# Fitting a nanobody to a surface of helices and strands

The site on this antibiotic biosynthesis monooxygenase from Bacteroidales posed a mixed chemical problem. Hydrophobic side chains lay among lysines and glutamates, beside strands with accessible backbone groups. A binder had to cover greasy surface while compensating any polar groups it took away from water.

Target sequence: MVRLNVSLITETEENAKKLEEVATELVAFSLRDKGCIDYDLYRSKTNNDRFLIIETWNSEEDLKAHSESDHFKRLVPEMEKLSKMTLEKFNF

Starting nanobody: EVQLVESGGGLVQAGGSLRLSCAASGSIGLIDAMGWYRQAPGKQRVVVASIPVFESDKYSNSVKGRFTISRDNAKNTVYLQMNSLKPEDTAVYYCWLKTLRGAEYWGQGTQVTVSS

Structure prediction before any mutation:
């Protein structure tokens, strides 16, 4: 299985609100992708400019297909405009 | 912007091992892949190994079973463990990073020399 931890840091509350909208739509579509075991958005209560997306995928093949999806290609670039994104990947 | 700093190169006898490290720093966007390329004297720069975010690790046929690529998620650092080194592995080794937006970054290179 594959785990992704995606860190998103925003510079303004305006960007944070827009990020919530875009990322919430991404979660909704991603949960229906083949091999998506879990996919959700979190906002830090102790560091208000920080968000986390935690994703669990059944396989790297399924993760690759997700990265090629229409919702990924449409929504992820918007999230990059709104935040600094970094990513950790774990196989288990 | 993004800076890549390689280390771990040097002179080693055939059959020996070396471990290369590459630390990425700066304003790193969303990473698509990291990896290692090498360039032998008078040759083109060619891929050795890569660690894509959305795919399985990749190796050139010439290094499969001898080289292992790995990544430290906490440090944005990629490693290349090179075992059973051959004189043909002599080259300048370059760290490489590609972002999702398609930007590519290269390190300055580290010399690996394998003597017989």
């Amino acid at each position: 299985m594959v785990r992704l931890n995606v860190s998103l840091i925003t510079e303004t509350e305006e960007n944070a609100k827009k990020l919530e909208e875009v990322a919430t739509e991404l979660v909704a579509f991603s949960l229906r992708d083949k091999g998506c075991i879990d996919y959700d958005l979190y906002r830090s209560k102790t560091n208000n400019d920080r968000f986390l997306i935690i994703e669990t995928w059944n396989s790297e093949e399924d993760l690759k297909a997700h990265s090629e999806s229409d919702h990924f290609k449409r929504l992820v670039p918007e999230m990059e405009k709104l935040s600094k994104m970094t990513l950790e990947k774990f196989n288990f | 912007e993004v800076q890549l700093v390689e280390s771990g190169g040097g002179l080693v006898q055939a059959g020996g091992s070396l471990r290369l490290s590459c630390a990425a720093s700066g304003s790193i966007g969303l990473i698509d892949a990291m990896g290692w390329y090498r360039q032998a004297p008078g040759k083109q720069r060619v891929v050795v190994a890569s660690i894509p975010v959305f795919e399985s690790d990749k190796y050139s046929n010439s290094v499969k079973g001898r080289f292992t690529i790995s990544r430290d998620n906490a440090k944005n650092t990629v490693y290349l463990q090179m075992n059973s080194l051959k004189p043909e592995d002599t080259a300048v080794y370059y760290c490489w990073l590609k972002t999702l937006r398609g930007a590519e970054y290269w390190g300055q290179g580290t010399q690996v020399t394998v003597s017989s």

All structures here were predicted, and the binding outcomes were computed from their interfaces rather than measured. Numbering runs sequentially along each chain, without an antibody scheme.

At the start, the binder's CDR1 loop lay against target E80, M85 and L87. CDR2 spanned helical residues around target K64 and the strand carrying K89, while CDR3 met target F72 and E80. Each candidate was made from the baseline, the best design up to that point.

## 1. E55D

Binder E55, in CDR2, formed a salt bridge with target K64 and a backbone hydrogen bond to target K89. Engineered into the baseline, E55D tightened predicted binding and was kept.

D55 retained both interactions. Binder F54 gained contact with target L87, while binder S56 lost its hydrogen bond to target E60. The shorter acid may have let the loop settle differently without giving up the charge pair.

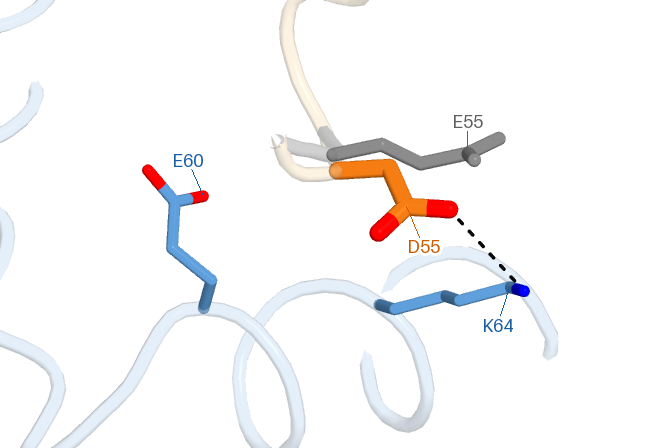
E55D near target E60 and K64, with the old side chain gray, the new one orange and target residues blue. Only one of the repeated predictions is pictured each time, with dashes for its possible hydrogen bonds; some don't hold up in repeat predictions, and the text doesn't count them.

## 2. V53W/S56R/L100I

In CDR2, V53 rested on target L87 and S56 grazed target E60; in CDR3, L100 touched target F72. The variant was predicted to bind far less strongly than the baseline and was dropped.

No reliable pose emerged. Tryptophan or arginine may have crowded the interface, but the swaps could not be judged separately.

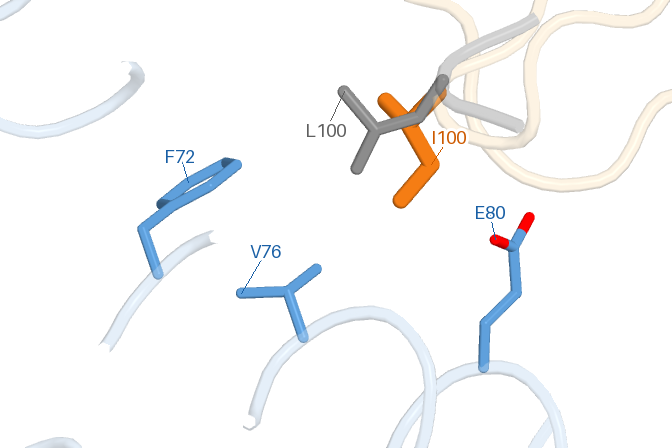
L100I overlaid on the baseline pose, beside target F72, V76 and E80.

## 3. F54V/R101I

Binder F54, in CDR2, nestled among target L63, S67, F72 and L87. CDR3's R101 touched target E80, near the like-charged K81. Predicted affinity for F54V/R101I fell sharply, and the baseline stood.

The binder could not be placed with confidence. Losing either the aromatic ring or the positive charge facing target E80 could have contributed.

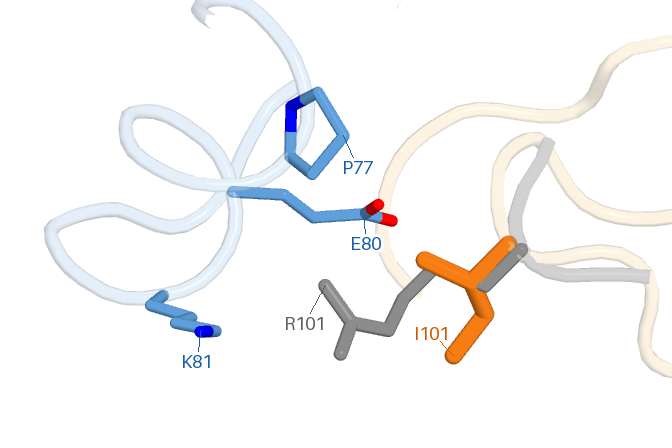
R101I overlaid on the baseline pose, beside target P77, E80 and K81.

## 4. F54I/S56Y/L100W

Binder F54 and L100 both leaned on target F72, while binder S56 only brushed target E60. Introducing these swaps greatly loosened modelled binding, so none was retained.

Without a trustworthy pose, the cause remained open. Branched isoleucine might have replaced a flat ring poorly, or the new aromatics might not have fitted.

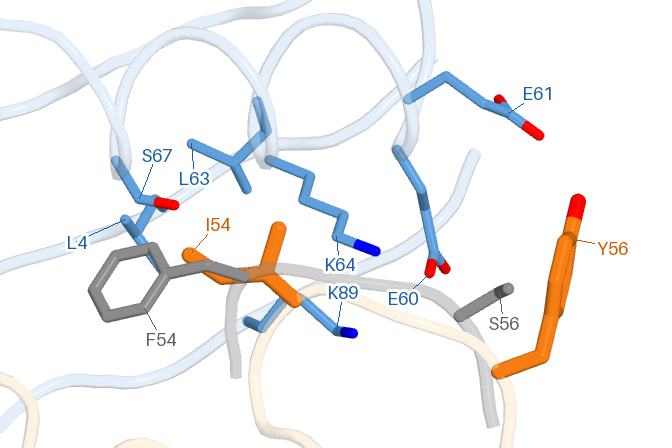
F54I and S56Y with target residues including E60, L63, K64 and S67.

## 5. G29S/P52A/D55S

CDR1's G29 lightly touched target E80 and M85, CDR2's P52 skimmed target K89, and binder D55 paired with target K64. This variant was expected to bind about as strongly as the baseline, which stayed in place.

S55 lost the salt bridge, and binder framework residue N73 lost a hydrogen bond to the target K89 backbone. However, binder A52 gained a backbone hydrogen bond to target K89, and binder S56 bonded to target E60 again. Gains and losses plausibly cancelled.

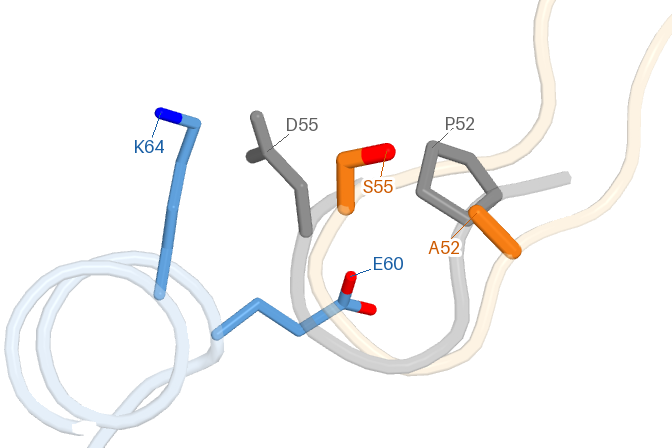
D55S and P52A with target E60 and K64.

## 6. S27D/G29N

In CDR1, S27 had no lasting target contact, and G29 made only glancing contact with target E80 and M85. Computed affinity went up, and both swaps entered the baseline.

D27 formed a salt bridge with target K84, and N29 hydrogen-bonded to the backbone of target E80 and M85. An acid complements lysine, and an amide can donate to backbone carbonyls, so either swap could have helped.

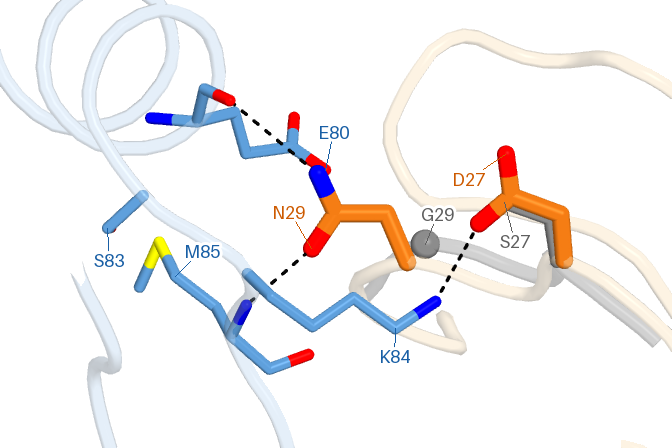
S27D and G29N with target E80, S83, K84 and M85.

## 7. D32H/D55E

Binder D32, in CDR1, made no consistent contact, whereas binder D55 held the salt bridge to target K64. Built into the baseline, the pair weakened predicted binding severely and was discarded.

E55 still touched K64 but lost the bridge. Binder P52 and N73 lost hydrogen bonds to target K89, although binder S56 regained one to target E60. The longer acid may have displaced CDR2, consistent with candidate 1, but an indirect effect of H32 was also possible.

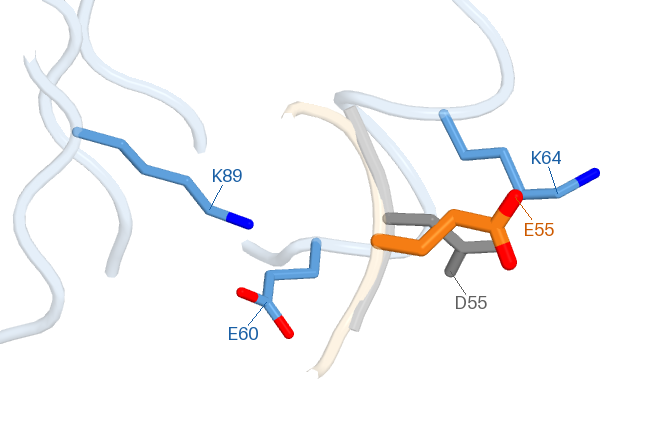
D55E with target E60, K64 and K89.

## 8. P52H

Binder P52 made a backbone hydrogen bond to target K89. The histidine variant was predicted to bind about as well as the baseline and was not adopted.

H52 kept that bond, while binder F54 lost contact with target L87. An interaction made through the main chain could explain why this side-chain change was tolerated.

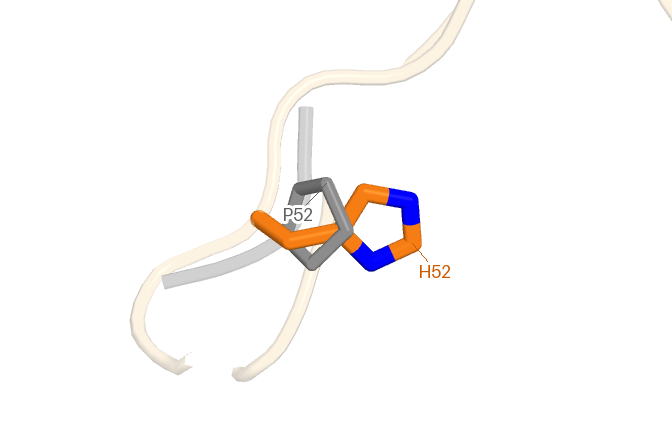
P52H, with no target residue close enough to be drawn.

## 9. F54L

The ring of binder F54 sat among target L4, L63, S67, F72 and L87. With leucine there, predicted affinity dropped steeply, so phenylalanine stayed.

The model found no dependable binding arrangement. Because this swap came alone, it showed that hydrophobicity was not enough at position 54. This largely nonpolar patch probably needed the size and flat face of an aromatic ring.

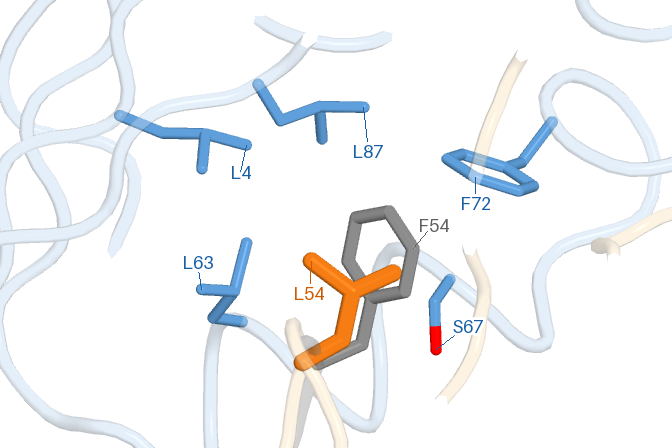
F54L among target L4, L63, S67, F72 and L87.

## 10. F54W/S56A/L100F

Binder F54 occupied that same patch, binder S56 scarcely reached target E60, and binder L100 lay against target F72 and E80. Together, the swaps strengthened modelled binding and became the baseline.

W54 contacted target L63, S67 and F72 and made a main-chain hydrogen bond with target K64, but did not reach L4 or L87. A56 settled against target E60, and F100 extended onto target V76 and P77. Binder L30 lost contact with target L87. Broader coverage of the helices probably helped, though no single swap could be credited.

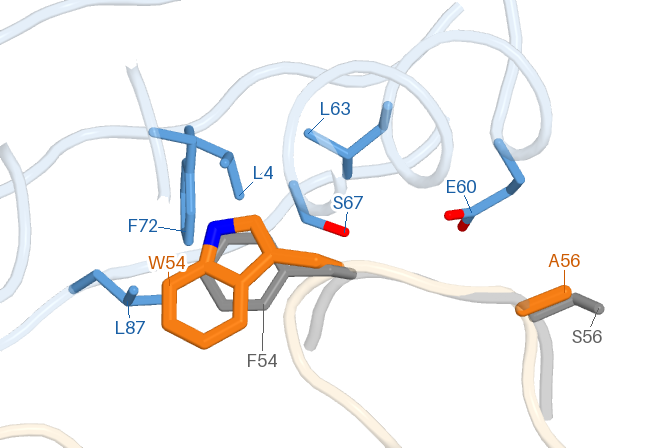
F54W and S56A with target residues including E60, L63, S67 and F72.

## 11. P52H/V53A

Binder P52 and V53 both made backbone hydrogen bonds to target K89, and V53 also touched target L87. The variant was predicted to bind more strongly than the baseline and replaced it.

H52 and A53 preserved those contacts, while binder W54 lost its main-chain bond to target K64. The contacts did not explain the gain. P52H alone had been neutral, which hinted at a role for alanine, but that comparison used an earlier baseline.

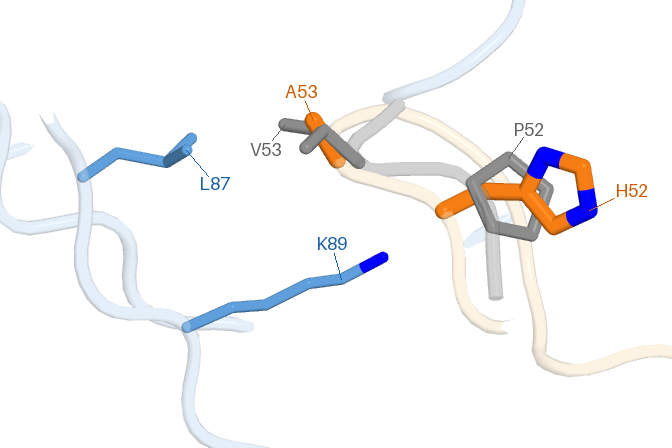
P52H and V53A with target L87 and K89.

## 12. H52L/D55G

Binder H52 and D55 bonded through their backbones to target K89, and D55 also paired with target K64. Computed affinity plunged, and the swaps were rejected.

No convincing complex was obtained. Losing the salt bridge had been tolerated in candidate 5, so glycine's flexibility or the leucine at position 52 may have added to the cost.

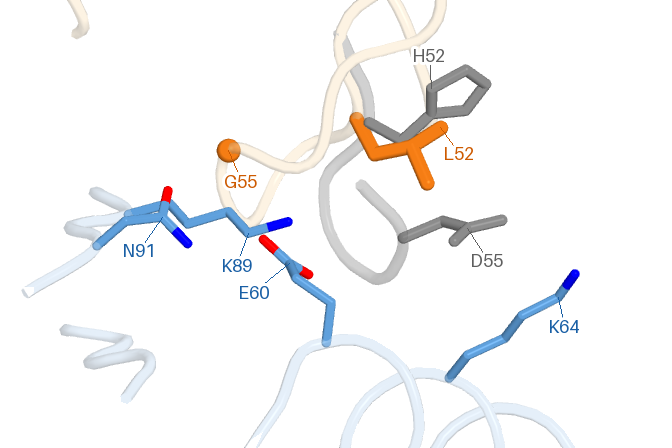
H52L and D55G overlaid on the baseline pose, with target E60, K64, K89 and N91.

## 13. W54Y/D55Y

Binder W54 lay against target L63, S67 and F72, next to the salt bridge from binder D55 to target K64. Placing tyrosine at both positions greatly loosened predicted binding, leaving the baseline unchanged.

Y54 additionally reached target L4, H66 and L87 and bonded to the K64 backbone. Yet Y55 lost the salt bridge, and binder F100 slipped off target V76 and P77. Those losses, or burial of a hydroxyl, may have outweighed the added contacts.

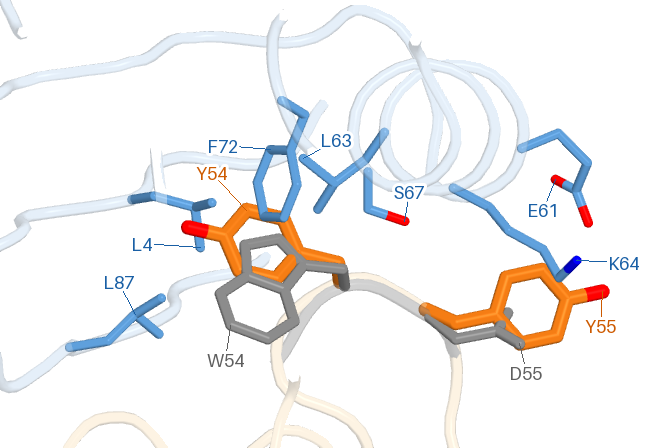
W54Y and D55Y with target residues including L63, K64, F72 and L87.

## 14. I28V

Binder I28, in CDR1, made a backbone hydrogen bond to target K84. The valine variant roughly matched the baseline in predicted binding strength and was not carried forward.

V28 made the same bond, suggesting that isoleucine's extra carbon contributed little.

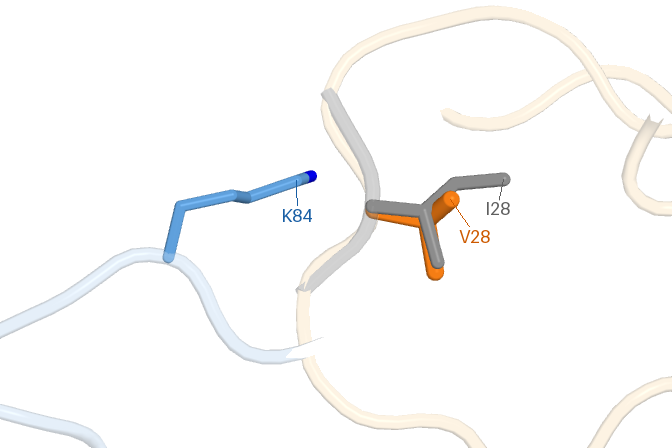
I28V beside target K84.

## 15. L30T/A53G/F100D

CDR1's L30 touched target E80 and M85, binder A53 met target L87, and binder F100 covered target F72, V76, P77 and E80. Expected affinity was far lower, and the baseline was retained.

The pose was too uncertain to interpret. Every swap removed nonpolar surface, and aspartate could also have been repelled by target E80.

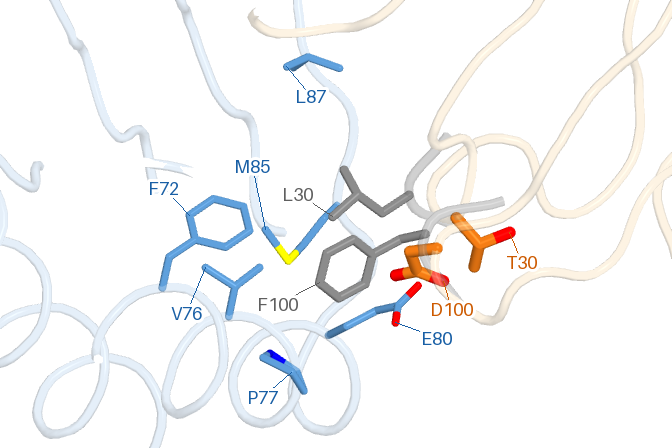
L30T and F100D overlaid on the baseline pose, with target residues including F72, V76, E80 and M85.

## 16. L30P

Besides touching target E80 and M85, binder L30 made a backbone hydrogen bond to E80. Engineered into the baseline, proline weakened predicted binding and was not kept.

P30 preserved the packing but lost the bond, probably because proline has no backbone NH to donate. Neighbouring binder N29 gained contact with target T86 but lost its hydrogen bonds to target E80 and S83.

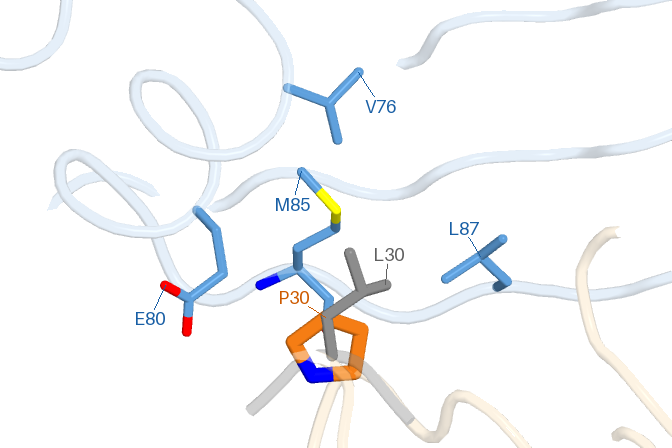
L30P with target V76, E80, M85 and L87.

## What the predictions favored

The best design was candidate 11, predicted to bind far better than the start and with a confidently modelled interface. It carried S27D/G29N/P52H/V53A/F54W/E55D/S56A/L100F.

Final nanobody: EVQLVESGGGLVQAGGSLRLSCAASGDINLIDAMGWYRQAPGKQRVVVASIHAWDADKYSNSVKGRFTISRDNAKNTVYLQMNSLKPEDTAVYYCWLKTFRGAEYWGQGTQVTVSS

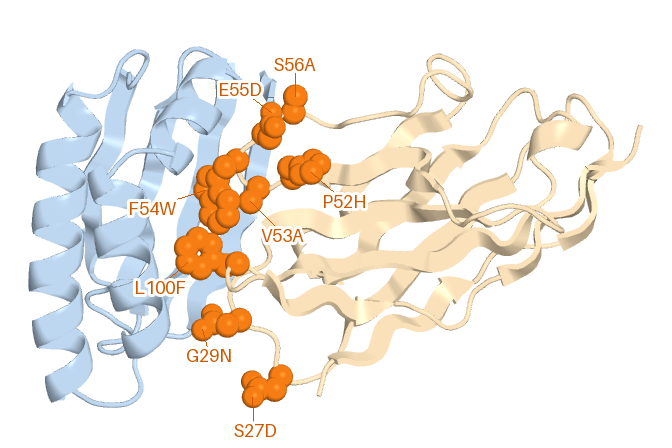
The final complex, with the target pale blue, the binder pale orange and side chains that differ from the start as orange spheres.

Against the helices, the predictions favored large aromatics: binder W54 on target L63, S67 and F72, and binder F100 on target F72, V76 and P77. Complementary charges flanked them, with binder D55 facing target K64 and binder R101 facing target E80. Aspartate was preferred to glutamate at position 55, although serine was tolerated alongside other swaps.

Around the strands, the favored design relied on backbone hydrogen bonds. Binder positions 52, 53 and 55 engaged target K89, with a small alanine sufficient at 53. Binder positions 28 to 30 gripped the target stretch from E80 to M85, using an amide side chain at 29 and leucine at 30.

The clearest things to avoid in the binder were leucine at 54 and proline at 30, each tested alone. Other aliphatic residues at 54, paired tyrosines at 54 and 55, tryptophan at 53, glycine at 53 or 55, and aspartate at 100 were also disfavored, though only as parts of combined swaps.